# Substitutions in a nanobody against an NlpE-like protein

Target, an NlpE-like protein from Flavobacteriaceae (possibly one domain of it): MKSKNIIQIVMVAFFMLTLSSFKNIQNAKTITAVFDGAEDYGYNFIFTNDDEDERTITFQNINNDVLKSFDLNSDALIGTKMKVTYTTEILVEEDEDGFEIETEASTITKLEKVK

Starting nanobody, numbered sequentially along the chain: EVQLVESGGGLVQAGDSLRLSCTASGRISSDYDMAWFRQAPGKEREFVSVISSDGSSTDYADSVRGRFSISADSAKNTVYLQMNSLKPEDTAVYYCAVQRLFIDRATRLGVTRRHWGQGTQVTVSS

All structures and binding changes described here were computed, not measured.

## R113P

With R113P, the binder was predicted to rank below the starting design. The substitution replaced a flexible, positive side chain in CDR3 with a rigid ring. Neither design could be placed reliably on the target, so no contact explained the decline.

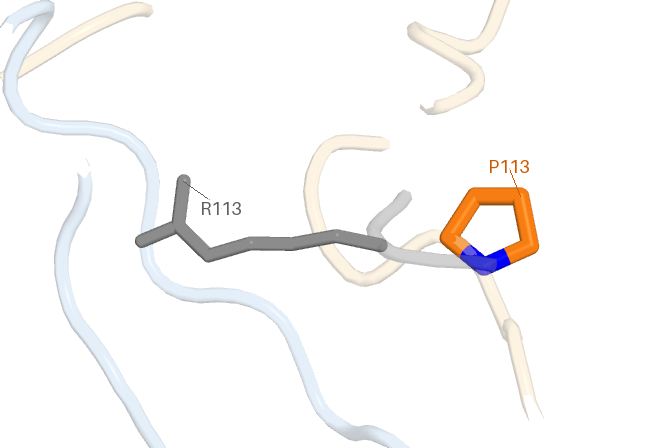
R113P, with the old binder overlaid on the new pose (old side chain gray, new orange); target residues, blue in these close-ups, are too distant to appear. In every panel, a dashed line is a polar contact in that particular model; some don't hold up in repeat predictions, and the text doesn't count them.

## D104T and T112S

The predicted grip of the D104T/T112S mutant on the target loosened. CDR3 lost a negative charge and a methyl group, but with the pose still uncertain, neither loss could be blamed.

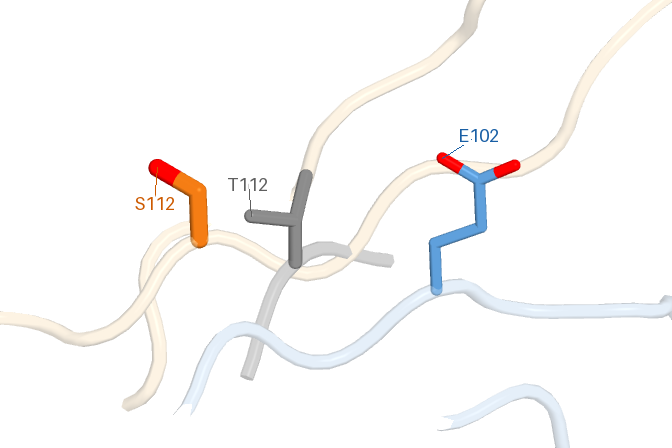
T112S, shown with target Glu102.

## T107D

T107D yielded a binder expected to grip less firmly than the starting design. The added negative charge in CDR3 may have suited this acidic target poorly, although there was no dependable pose to confirm it.

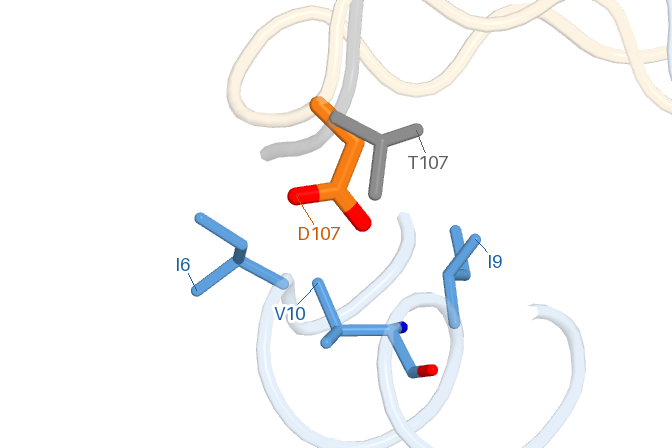
T107D, shown with target Ile6, Ile9 and Val10.

## G110P

With G110P in place, the binder was predicted to outbind the starting design. A credible pose emerged, in which the backbone of CDR3 residue Pro110 hydrogen-bonded to that of target Glu104. Glycine is very flexible and proline very constrained, so the substitution probably held the loop in a shape suited to pairing with this target strand. This mutant became the best design so far.

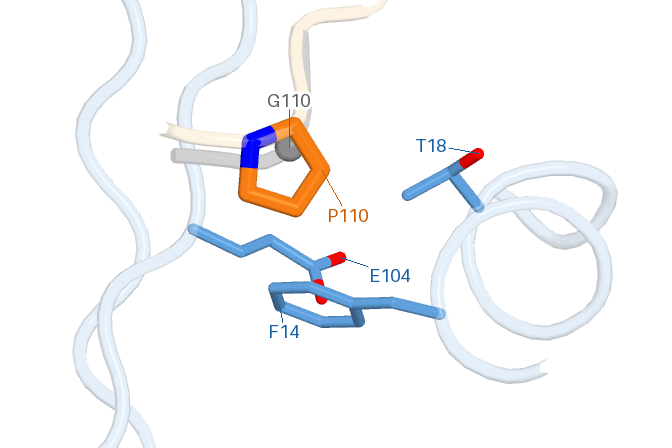
G110P, with the old binder overlaid on the new pose, shown with target Phe14, Thr18 and Glu104.

## R100H

With R100H, the binder was expected to rank alongside the best design so far. Neither arginine nor histidine at this CDR3 position made lasting contact with the target. Binder Val2 newly met target Phe99, to no evident benefit, and Arg100 was retained.

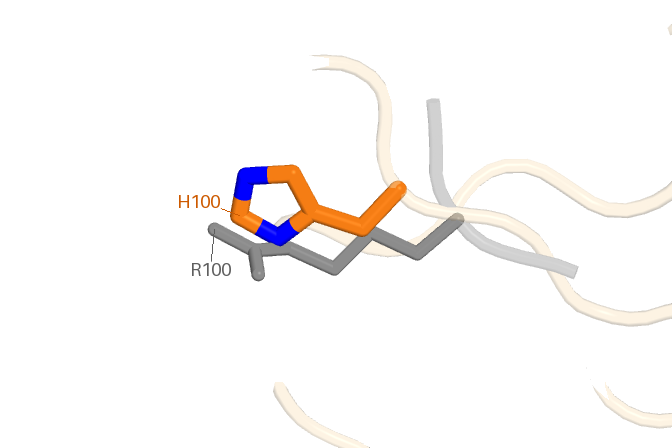
R100H, with no target residue near enough to draw.

## R108M and R113F

The modelled grip of the R108M/R113F mutant loosened greatly, and its pose became uncertain. In CDR3, Arg108 had rested against target Tyr41, while Arg113 had formed salt bridges with target Asp95 and Asp97 and lain against Phe99 and Ile101. Phenylalanine cannot form those bridges, a plausible cause, though the two substitutions were not separated here.

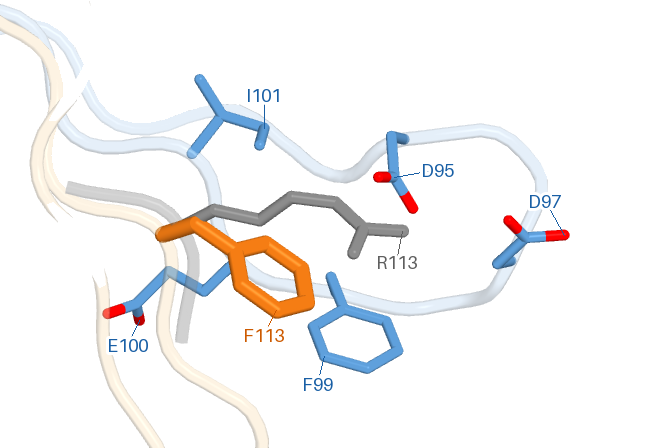
R113F, overlaid on the earlier pose, shown with target Asp95, Asp97, Phe99, Glu100 and Ile101.

## I103L and P110L

I103L with P110L yielded a binder predicted to grip less firmly than the best design so far. Binder Ile103, in CDR3, had made no persistent contact, whereas Pro110 had bonded to the backbone of target Glu104. The mutant had no reliable pose, perhaps because the loop lost proline's restraint, though I103L may have contributed.

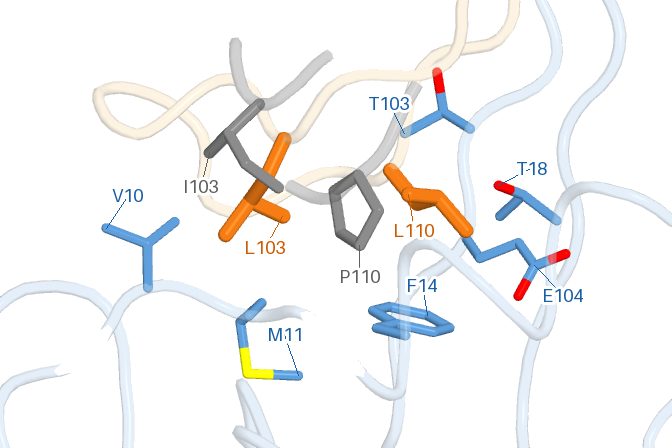
P110L and I103L, overlaid on the earlier pose, shown with target Val10, Met11, Phe14, Thr18, Thr103 and Glu104.

## M34T and L109K

With M34T and L109K in place, the binder was predicted to outbind the best design so far by a wide margin. Position 34, in CDR1, stayed out of steady contact. In CDR3, Lys109 kept leucine's contacts with target Gln60, Thr103 and Ala105 and added Glu104.

The pose shifted: binder Thr107 and Arg108 gained hydrogen bonds to target Gln60 involving backbone atoms, and Arg108 reached target Thr58. Lysine's long, positively tipped chain plausibly suited the acidic strand, but the gain could not be assigned to either substitution alone. Both were carried forward with G110P.

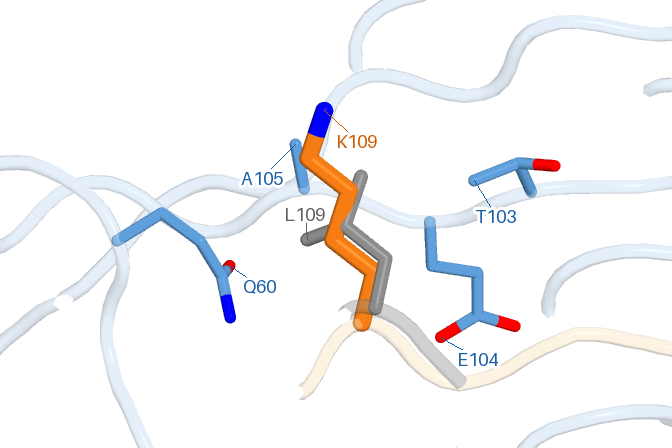
L109K, with the old binder overlaid on the new pose, shown with target Gln60, Thr103, Glu104 and Ala105.

## L101M and P110M

With L101M and P110M, the binder was predicted to rank far below the best design so far. CDR3 residue Leu101 had nestled against Ile6 in a target helix, a contact methionine did not keep. Met110 preserved the backbone bond to target Glu104 but lost proline's packing against it, and the pose moved. Either loss could have mattered.

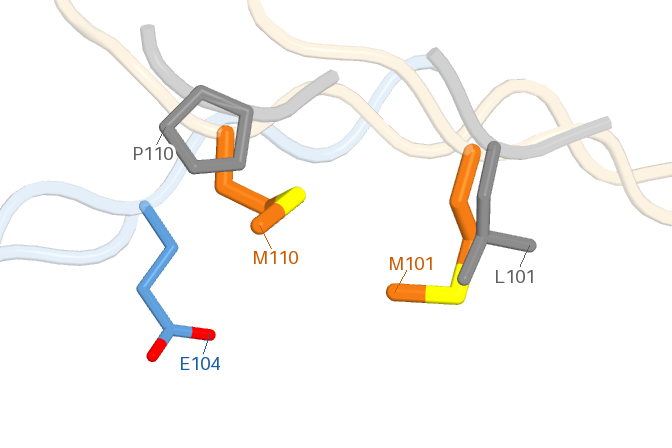
P110M and L101M, with the old binder overlaid on the new pose, shown with target Glu104.

## D59Q and R108W

The computed grip of the D59Q/R108W mutant loosened sharply. Binder position 59, in CDR2, had no regular target partner before or after. Trp108 still met target Tyr41 and Gln60, but not Thr58. As the pose shifted, binder Thr107 lost its bond to Gln60 and Lys109 its contact with Glu104. The bulky ring may have displaced the loop, although its effect was not isolated.

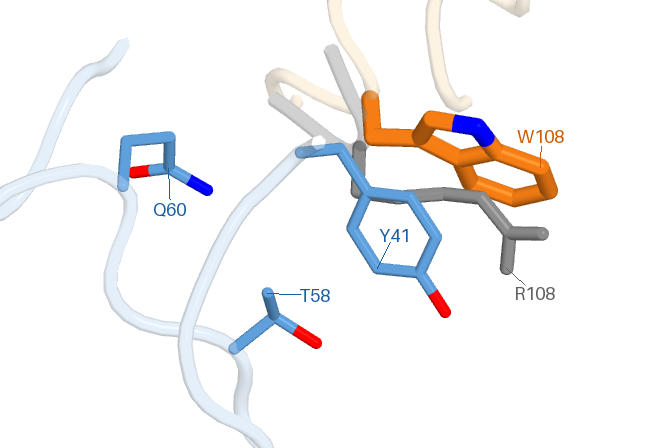
R108W, shown with target Tyr41, Thr58 and Gln60.

## A106D and R114K

A106D with R114K yielded a binder expected to grip less firmly than the best design so far. In CDR3, position 106 only grazed target Tyr41 as either residue. Lys114 kept the backbone bond to target Glu100, but its salt bridge went to Glu102 instead of Glu100. The pose moved, and binder Thr107 lost its bond to Gln60. The new negative charge or the redirected bridge might have been responsible.

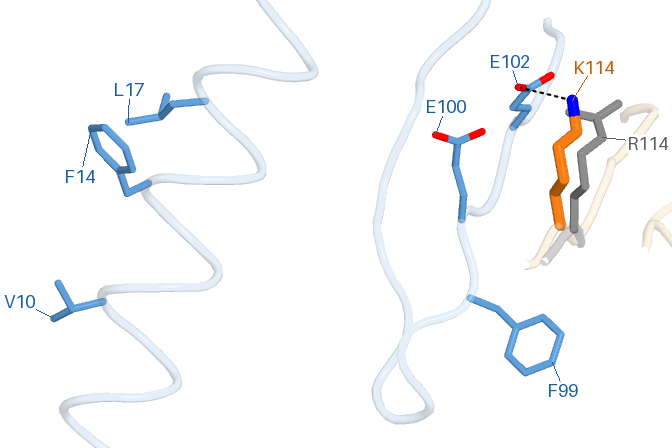
R114K, shown with target Val10, Phe14, Leu17, Phe99, Glu100 and Glu102.

## R108M

With R108M alone, the binder was predicted to underperform the best design so far. Methionine kept arginine's contacts with target Tyr41, Thr58 and Gln60, yet the pose shifted and neighboring Thr107 lost its bond to Gln60. Together with the tryptophan mutant, this suggested that a long, charged side chain seated the loop better than a hydrophobic one.

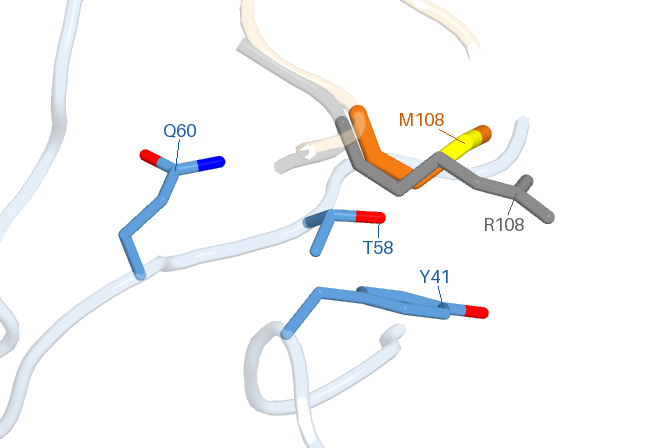
R108M, shown with target Tyr41, Thr58 and Gln60.

## Y32V

With Y32V, the binder was expected to rank level with the best design so far. The smaller CDR1 side chain gave up tyrosine's contact with target Phe99. Meanwhile, binder Arg114 gained a salt bridge to Glu102 and framework Trp116 settled against Glu100, possibly compensating. Tyr32 seemed dispensable but was kept.

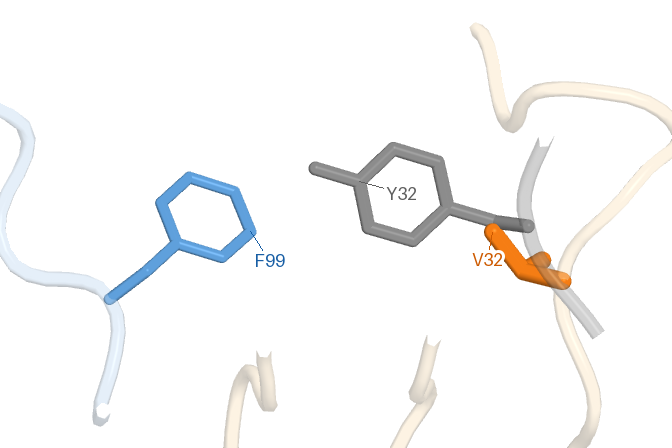
Y32V, shown with target Phe99.

## T58Q and T107H

The predicted grip of the T58Q/T107H mutant loosened markedly. The binder's position 58, in CDR2, made no stable contact in either form. Thr107 had hydrogen-bonded to target Gln60, whereas histidine merely brushed Gln60 and Tyr41. The pose shifted, and binder Arg108 left the target's Thr58. Histidine may have been too large here, though T58Q could have shared the blame.

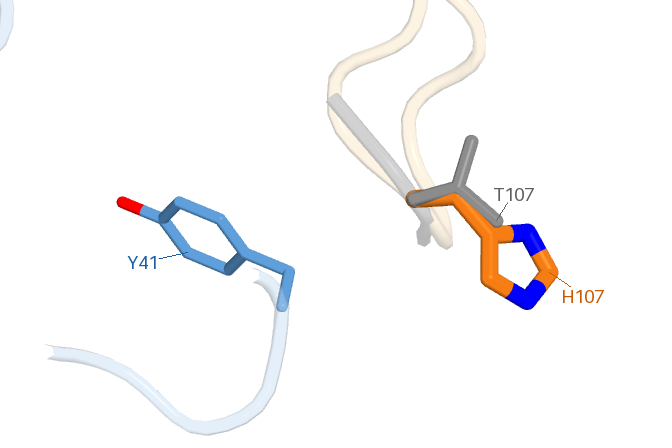
T107H, shown with target Tyr41.

## R114Y

R114Y yielded a binder predicted to grip far less firmly than the best design so far. Arg114 had held target Glu100 through both a backbone hydrogen bond and a salt bridge. With uncharged tyrosine, no trustworthy pose remained, suggesting that positive charge mattered beside these glutamates.

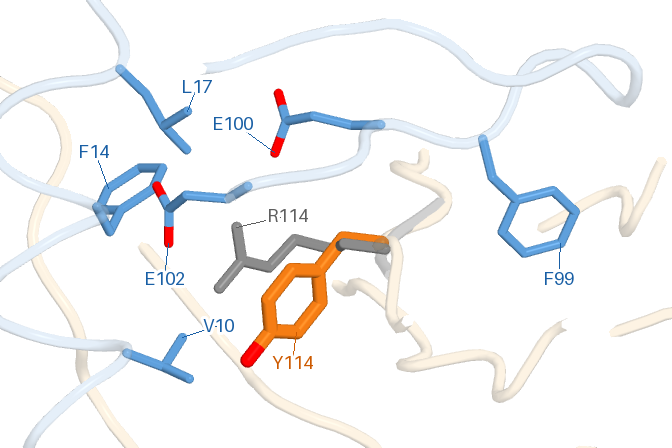
R114Y, overlaid on the earlier pose, shown with target Val10, Phe14, Leu17, Phe99, Glu100 and Glu102.

## T112V

With T112V in place, the binder was predicted to fall far short of the best design so far, and its pose became uncertain. Thr112 had paired with target Glu102 backbone to backbone, which valine could also do in principle, so this contact did not explain the result. Valine has nearly the same shape, pointing to a role for threonine's hydroxyl. The earlier serine mutant kept a hydroxyl but also carried D104T, so it was no clean test.

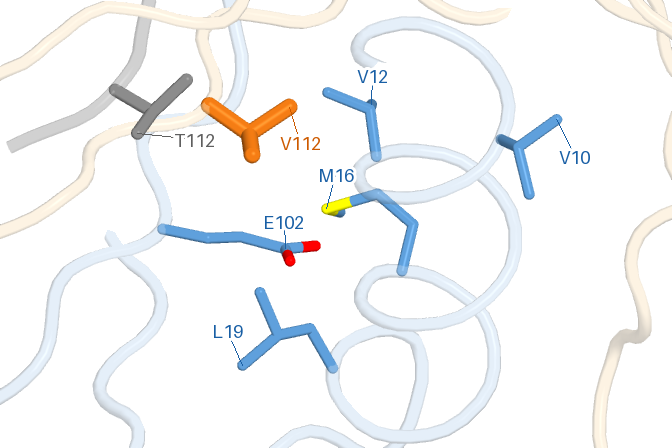
T112V, shown with target Val10, Val12, Met16, Leu19 and Glu102.

## D59Q and P110L

With D59Q and P110L, the binder was predicted to rank below the best design so far. Binder Gln59 found no steady partner, Leu110 kept both the backbone bond and the packing with target Glu104, and binder Trp116 gained contact with Glu100. The contacts thus offered no explanation. Lost loop rigidity would fit all the proline replacements, but each came with a second substitution.

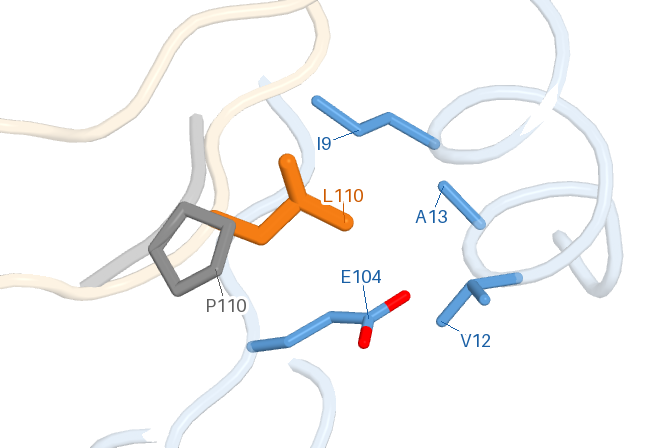
P110L, shown with target Ile9, Val12, Ala13 and Glu104.

## What the predictions favor against this target

The best design overall carried M34T, L109K and G110P. It had a confidently modelled interface and was predicted to bind far better than the starting nanobody.

Its sequence: EVQLVESGGGLVQAGDSLRLSCTASGRISSDYDTAWFRQAPGKEREFVSVISSDGSSTDYADSVRGRFSISADSAKNTVYLQMNSLKPEDTAVYYCAVQRLFIDRATRKPVTRRHWGQGTQVTVSS

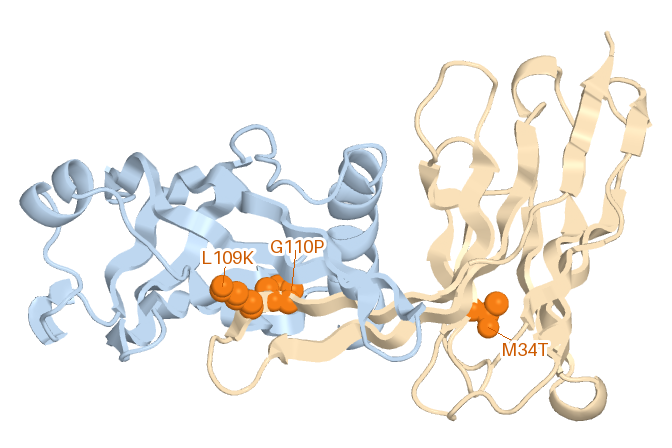
The final complex, with the target pale blue, the binder pale orange and side chains that differ from the start as orange spheres.

The predictions favored a CDR3 running along the target's acidic strand, with the backbones of Pro110, Thr112 and Arg114 bonded to target Glu104, Glu102 and Glu100. Rigid proline suited position 110, and polar threonine suited 112.

Long, positive side chains were favored around this pairing: Arg113 for target Asp95 and Asp97, Arg114 for Glu100, and Arg108 against Tyr41 and Thr58. Lys109, whose benefit was inseparable from that of M34T, lay beside target Glu104. Compact Thr107 bonded to target Gln60, while binder Leu101, His115 and Trp116 covered the hydrophobic Ile6, Phe99 and Phe14, respectively.

Binder positions 32 and 100 tolerated the substitutions tried. The predictions argued against replacing the interface arginines with uncharged residues, adding negative charge at 106 or 107, giving up Pro110, or removing the hydroxyl of Thr112.